A binder for this site has to cover greasy side chains that lie among charged ones, on a surface built from helix, strand and loop. Burying nonpolar groups is favorable, but burying a charge without a partner is costly. The target is a DUF4258 domain-containing protein from the TACK group, and the binder is a nanobody.

Target sequence: MRVPPIVTVTRHCLKRVLERAQVYDRIEGLKLVEKVLREGEIVDERGRHLLVKLGKHYIILRRAEEGYLAVSYTIGVVPRGFTERLRGRRFEPGFTIKLARSRR

Starting binder: QVQLVESGGGLVQPGGRLRLSCAASGFTSNEYLLQWYRQSPGTERELVAAIVSGFESLDYGDSVKGRFTISRDNAKTTVYLEMNSLKPEDTATYYCSAERSSREYWGRGTQVTVSS

Residues are numbered sequentially along each chain, without an antibody numbering scheme. All structures and outcomes here are computed predictions, with no affinity experiment behind them.

The target offers R26, I27, E28, L30, K31 and E34 on a helix, Y24 and D25 in a loop, and G94 through I97 on a strand. At the start, the binder's L33, A50, V52 and F55 cover nonpolar parts of the helix and strand, while its E31, D59, E99 and R100 form salt bridges. Each step changes the incumbent, the best design so far, and is judged against it.

In step 1, introducing F55L and S57A into CDR2 is predicted to improve binding. The binder's F55 lies against the target's L30 and I97, whereas leucine rests on L30 and K31. At binder position 57, serine only grazes the target's T96, but alanine settles against F95. A methyl group suits an aromatic face, and leucine can use the hydrocarbon stem of a lysine, so either change could be responsible. Both are carried forward.

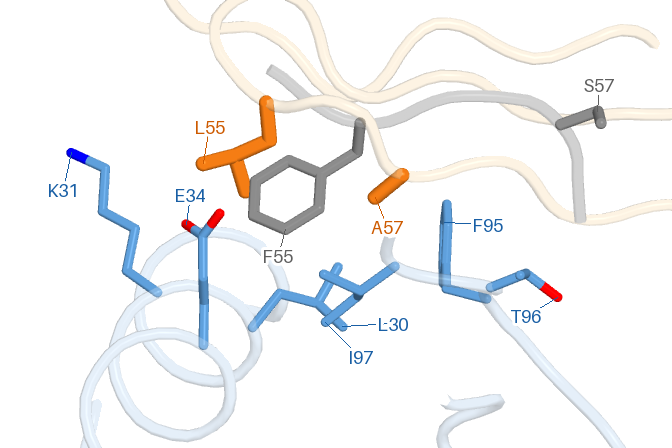
F55L and S57A near the target's L30, K31, F95 and I97, with the old binder laid onto the new pose, old side chains gray, new ones orange and target residues blue. In every panel, a dashed line is a polar contact in that particular model; some don't hold up in repeat predictions, and the text doesn't count them.

Step 2 tries E31D and L33I in CDR1 with R100H in CDR3, and predicted affinity stays about as it is. The binder's D31 keeps the salt bridge to the target's K31 and adds contact with I27, while I33 covers the target's R26, I27 and F95 just as leucine does. Histidine gives up arginine's salt bridges to the target's D25 and E28, but also escapes its repulsion from K31. Elsewhere, the binder's Q35 loses its hydrogen bond to R26, and V52 its contact with I27. Gains and losses may cancel, and the incumbent stays.

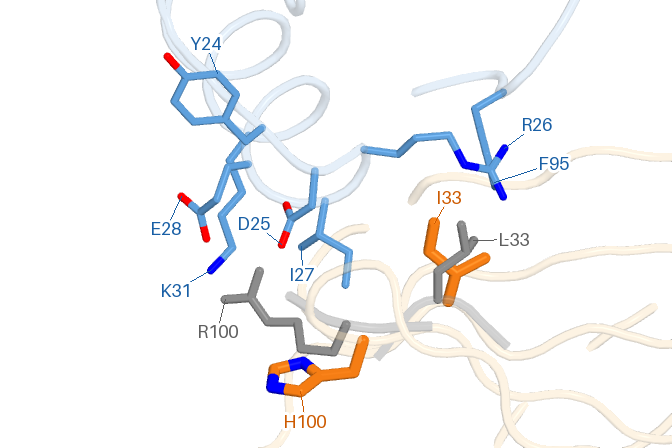
L33I and R100H beside the target's D25, R26, I27, E28, K31 and F95.

For step 3, E31R with S101T, the computed affinity declines from the incumbent's. The binder's E31 pairs with the target's K31, although it also sits near the like-charged E28. Arginine replaces that pairing with one positive charge facing another, and the binder's R100 slips off the target's I27. Threonine preserves the backbone hydrogen bond from position 101 to the target's D25, so the charge reversal is the likelier cause. Neither change is kept.

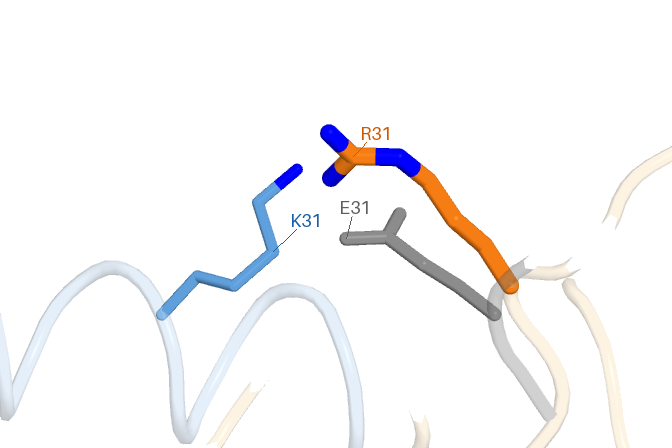
E31R next to the target's K31.

Step 4 combines Q35E, I51L and S102I, which seem in the model to hurt binding. Binder position 35 turns its hydrogen bond with the target's R26 into a salt bridge, and position 51 remains at the fringe of F95. Isoleucine at 102 leans on the target's Y24 but has no hydroxyl to bond with its backbone, and the binder's R100 again leaves I27. A new salt bridge thus guarantees nothing, perhaps because the charge must shed water to form it. The set is dropped.

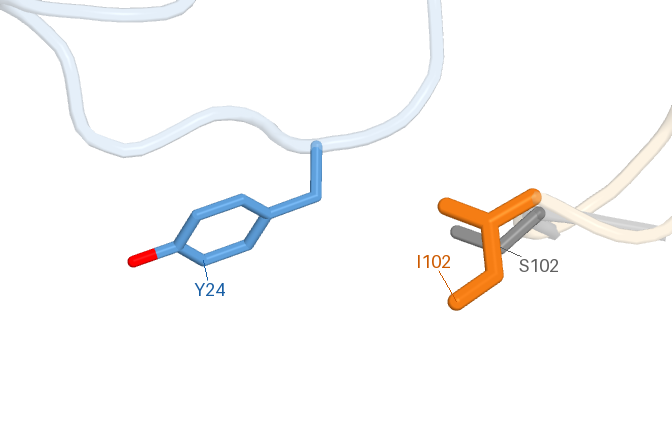
S102I alongside the target's Y24.

The step 5 variant, with A50F, A57H and S102Q, is predicted to bind far worse. In the incumbent, both binder alanines sit against the target's F95, and S102 bonds to the backbone of Y24. The variant cannot be placed reliably, so its contacts are unknown. Rings plausibly overfill the space that methyl groups occupy beside F95, and the incumbent stands.

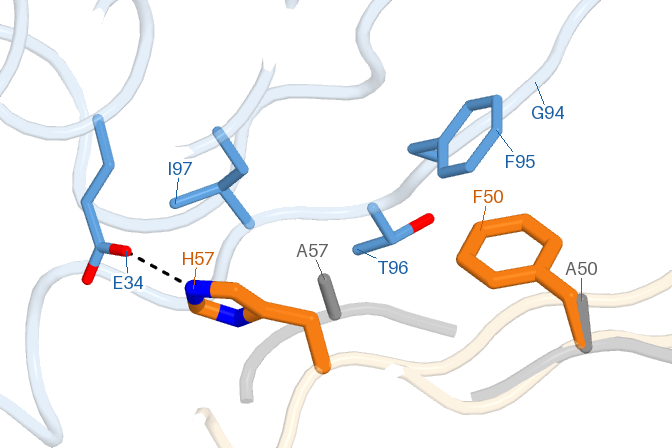
A57H and A50F near the target's G94, F95, T96 and I97.

If D59W alone is introduced, as in step 6, binding is expected to weaken. Tryptophan touches the target's G94 and F95, as aspartate does, but forfeits the salt bridge to R11. The binder's Q35 and S102 also lose their hydrogen bonds, which suggests that the large ring shifts the whole fit. Aspartate is retained.

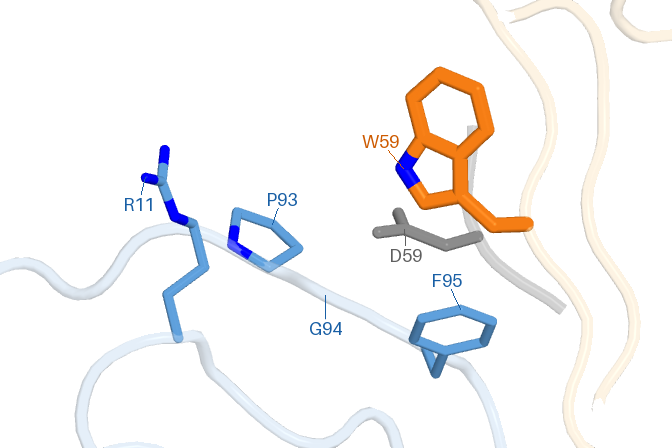
D59W with the target's R11, G94 and F95.

Step 7 brings E31D, A50Y, L55D and D59F, and predicted affinity falls steeply. No trustworthy pose emerges. Shortening the acid opposite the target's K31 is conservative, but the other changes put a ring beside its F95, place a charge where leucine covers L30, and remove the partner of R11. Any of these could contribute, and all four changes are discarded.

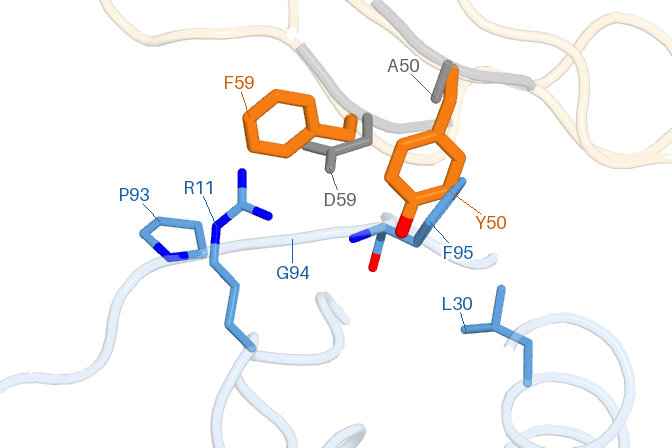
D59F and A50Y near the target's R11, G94 and F95, with the variant laid onto the earlier design's pose.

In step 8, V52Y, L55Y, E99D and R100Y give a large computed decline from the incumbent. The binding geometry is again uncertain. Tyrosines replace the compact binder residues covering the target's I27, F95 and L30, as well as the arginine paired with D25 and E28, while the shorter acid at 99 may struggle to reach R26. Crowding and lost ion pairs are both plausible explanations, and nothing is carried forward.

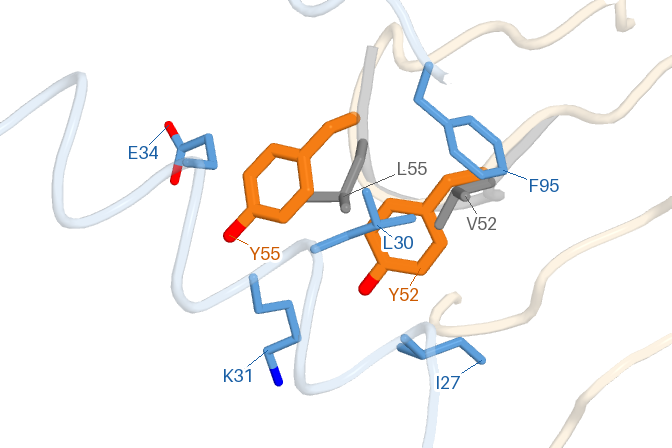
L55Y and V52Y near the target's I27, L30, K31 and F95.

Step 9 makes Y32N, E99Q, R100P and S101Y, which appear to hurt modelled binding badly. Binder position 32 only skims the target's I27 either way. Glutamine at 99 reduces the salt bridge with the target's R26 to a hydrogen bond, and P100 and Y101 hold no lasting contact, giving up the links to D25 and E28. The hydrogen bonds from the binder's Q35 and S102 vanish too. This broad loss of polar contacts probably explains the result, and the incumbent remains.

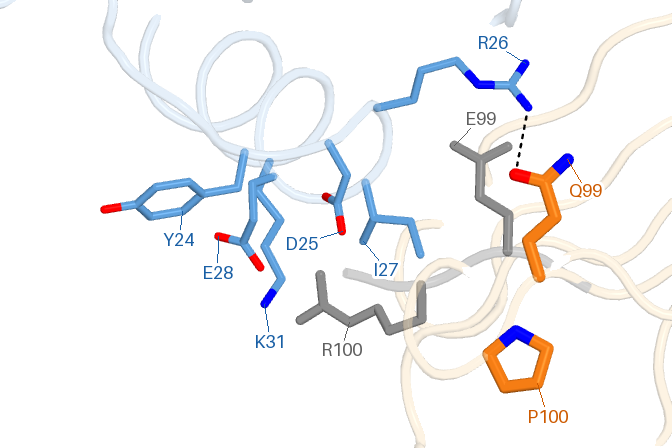
R100P and E99Q facing the target's D25, R26, I27 and E28.

For step 10, the G54V variant, the interface is predicted to bind better. Glycine at this CDR2 position makes no persistent contact, and valine just reaches the target's K31. So light a touch hardly explains the gain, though valine may also restrict a flexible loop. This single change earns the credit and joins the incumbent.

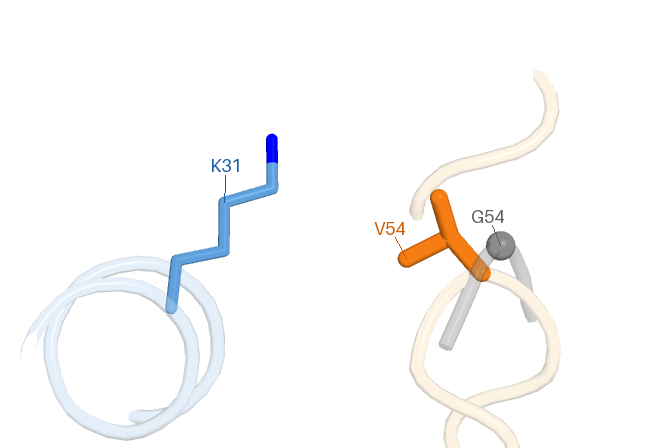
G54V beside the target's K31.

If Y32V, L33I and S53L are added in step 11, binding is expected to improve. Binder position 32 still brushes the target's I27, position 33 still covers R26, I27 and F95, and position 53 stays out of steady contact. The binder's R100 loses both its salt bridge to the target's E28 and its unfavorable closeness to K31. These contacts give no clear reason for the improvement. All three changes are kept.

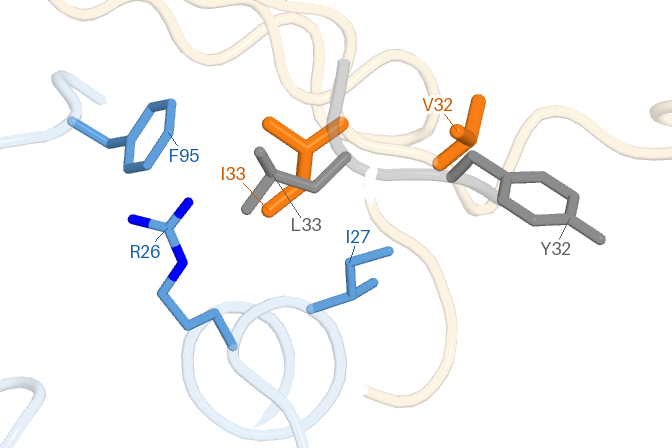
L33I and Y32V near the target's R26, I27 and F95.

Step 12 introduces E31D, L55I, R103V and E104N, and predicted affinity improves. The binder's D31 keeps the bridge to the target's K31, still close to E28. Isoleucine at 55 stays on the target's L30 but trades K31 for E34, and the binder's V54 now rests properly against K31. Binder positions 103 and 104 make no regular contact before or after. Better coverage of the helix is a reasonable inference, though no change is isolated. This becomes the incumbent.

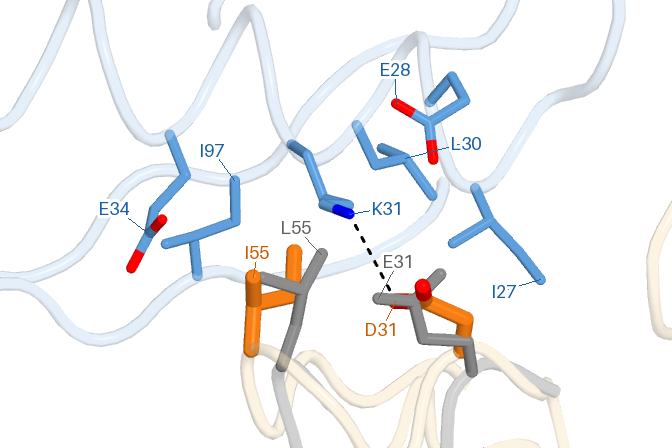
L55I and E31D along the target's E28, L30, K31 and E34.

With D59P in step 13, computed affinity drops far below the incumbent's. The binder's D59 now lies against the target's G94 and F95 without the earlier bridge to R11, and the proline variant has no dependable pose. Next door, the binder's L58 hydrogen-bonds to the target's T96, backbone to backbone. Proline lacks an amide hydrogen and constrains the chain, so it may distort this pairing. It is rejected.

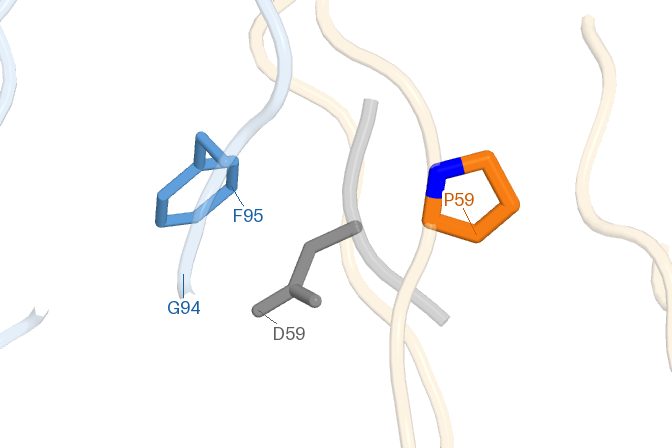
D59P beside the target's G94 and F95.

Step 14 tries I33L, L58F and D59N, which seem to hurt predicted binding. Binder position 33 keeps its contacts with the target's R26, I27 and F95, position 58 its backbone bond to T96, and position 59 its contacts with G94 and F95. The binder's E56 even gains a backbone bond to the target's K98. The contacts do not account for the decline, and the incumbent stays.

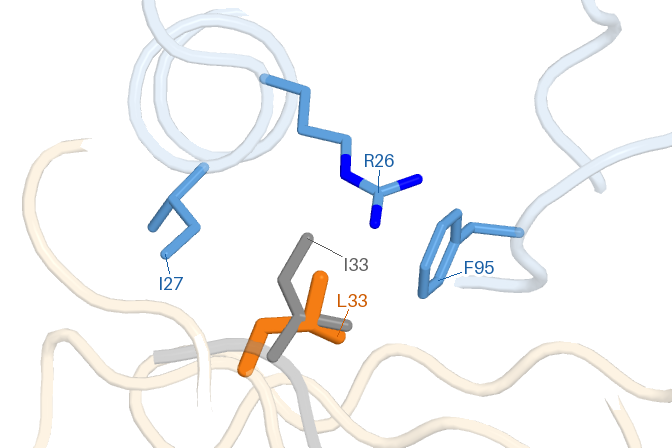
I33L against the target's R26, I27 and F95.

The step 15 variant, R100K with S101R, is predicted to bind much like the incumbent. By now the binder's R100 only grazes the target's I27, and lysine makes no sustained contact. Position 101 is at the edge of the target's D25 as either serine or arginine. This part of CDR3 appears to have become peripheral, and neither change is adopted.

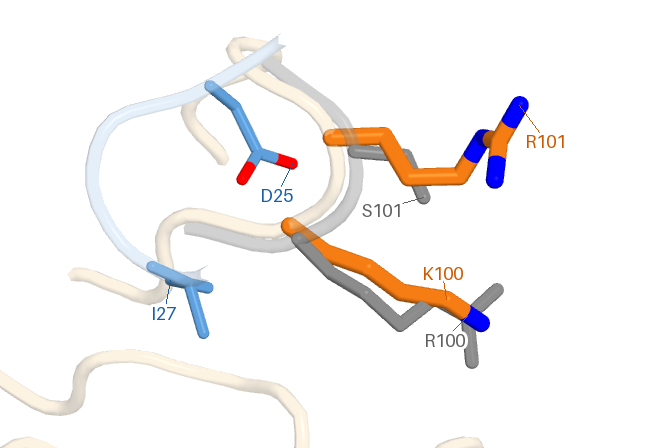
S101R and R100K near the target's D25 and I27.

If D31E, I33E, I55Y and R100E are introduced, as in step 16, binding is expected to weaken sharply. No credible pose is found. Glutamate at binder position 31 can pair with the target's K31, as earlier designs show, but at 33 it would put a charge against I27 and F95. Tyrosine may fit poorly between the target's L30 and E34, and E100 adds an acid near an acidic stretch. The causes cannot be separated, and the set is discarded.

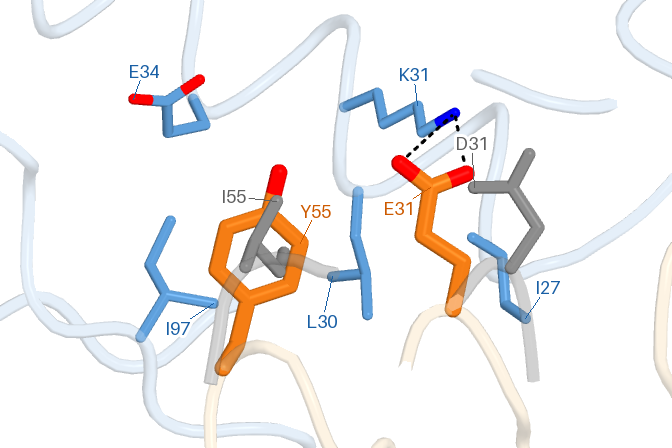
I55Y and D31E near the target's I27, L30, K31 and E34.

The best design overall is the one from step 12, predicted to bind far better than the start and with a confidently modelled interface. It carries E31D, Y32V, L33I, S53L, G54V, F55I, S57A, R103V and E104N.

Final binder: QVQLVESGGGLVQPGGRLRLSCAASGFTSNDVILQWYRQSPGTERELVAAIVLVIEALDYGDSVKGRFTISRDNAKTTVYLEMNSLKPEDTATYYCSAERSSVNYWGRGTQVTVSS

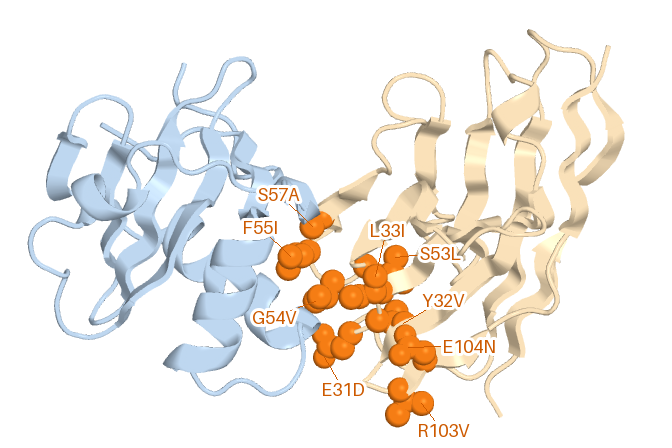
The whole final complex, with the target pale blue, the binder pale orange and the side chains that differ from the start as orange spheres.

The predictions favor compact nonpolar side chains over this target's greasy center. The binder's I33, A50, V52 and A57 surround the target's F95, with I33 also covering R26 and I27, while V54 and I55 lie along the helix at K31, L30 and E34. Around that center, the favored design has an acid at binder position 31 for the target's K31, and E99 and Q35 for its R26. Along the target's strand, it keeps the backbone bond from L58 to T96 and an aspartate at 59 against G94 and F95. Salt bridges from binder position 100 appear dispensable.

The predictions argue against tryptophan or proline at binder position 59, each tested alone. On the weaker evidence of combined changes, they also disfavor arginine at 31, charges at 33 or 55, tyrosine at 55, and rings at 50, 52 or 57, where the target's F95 seems best met by small side chains.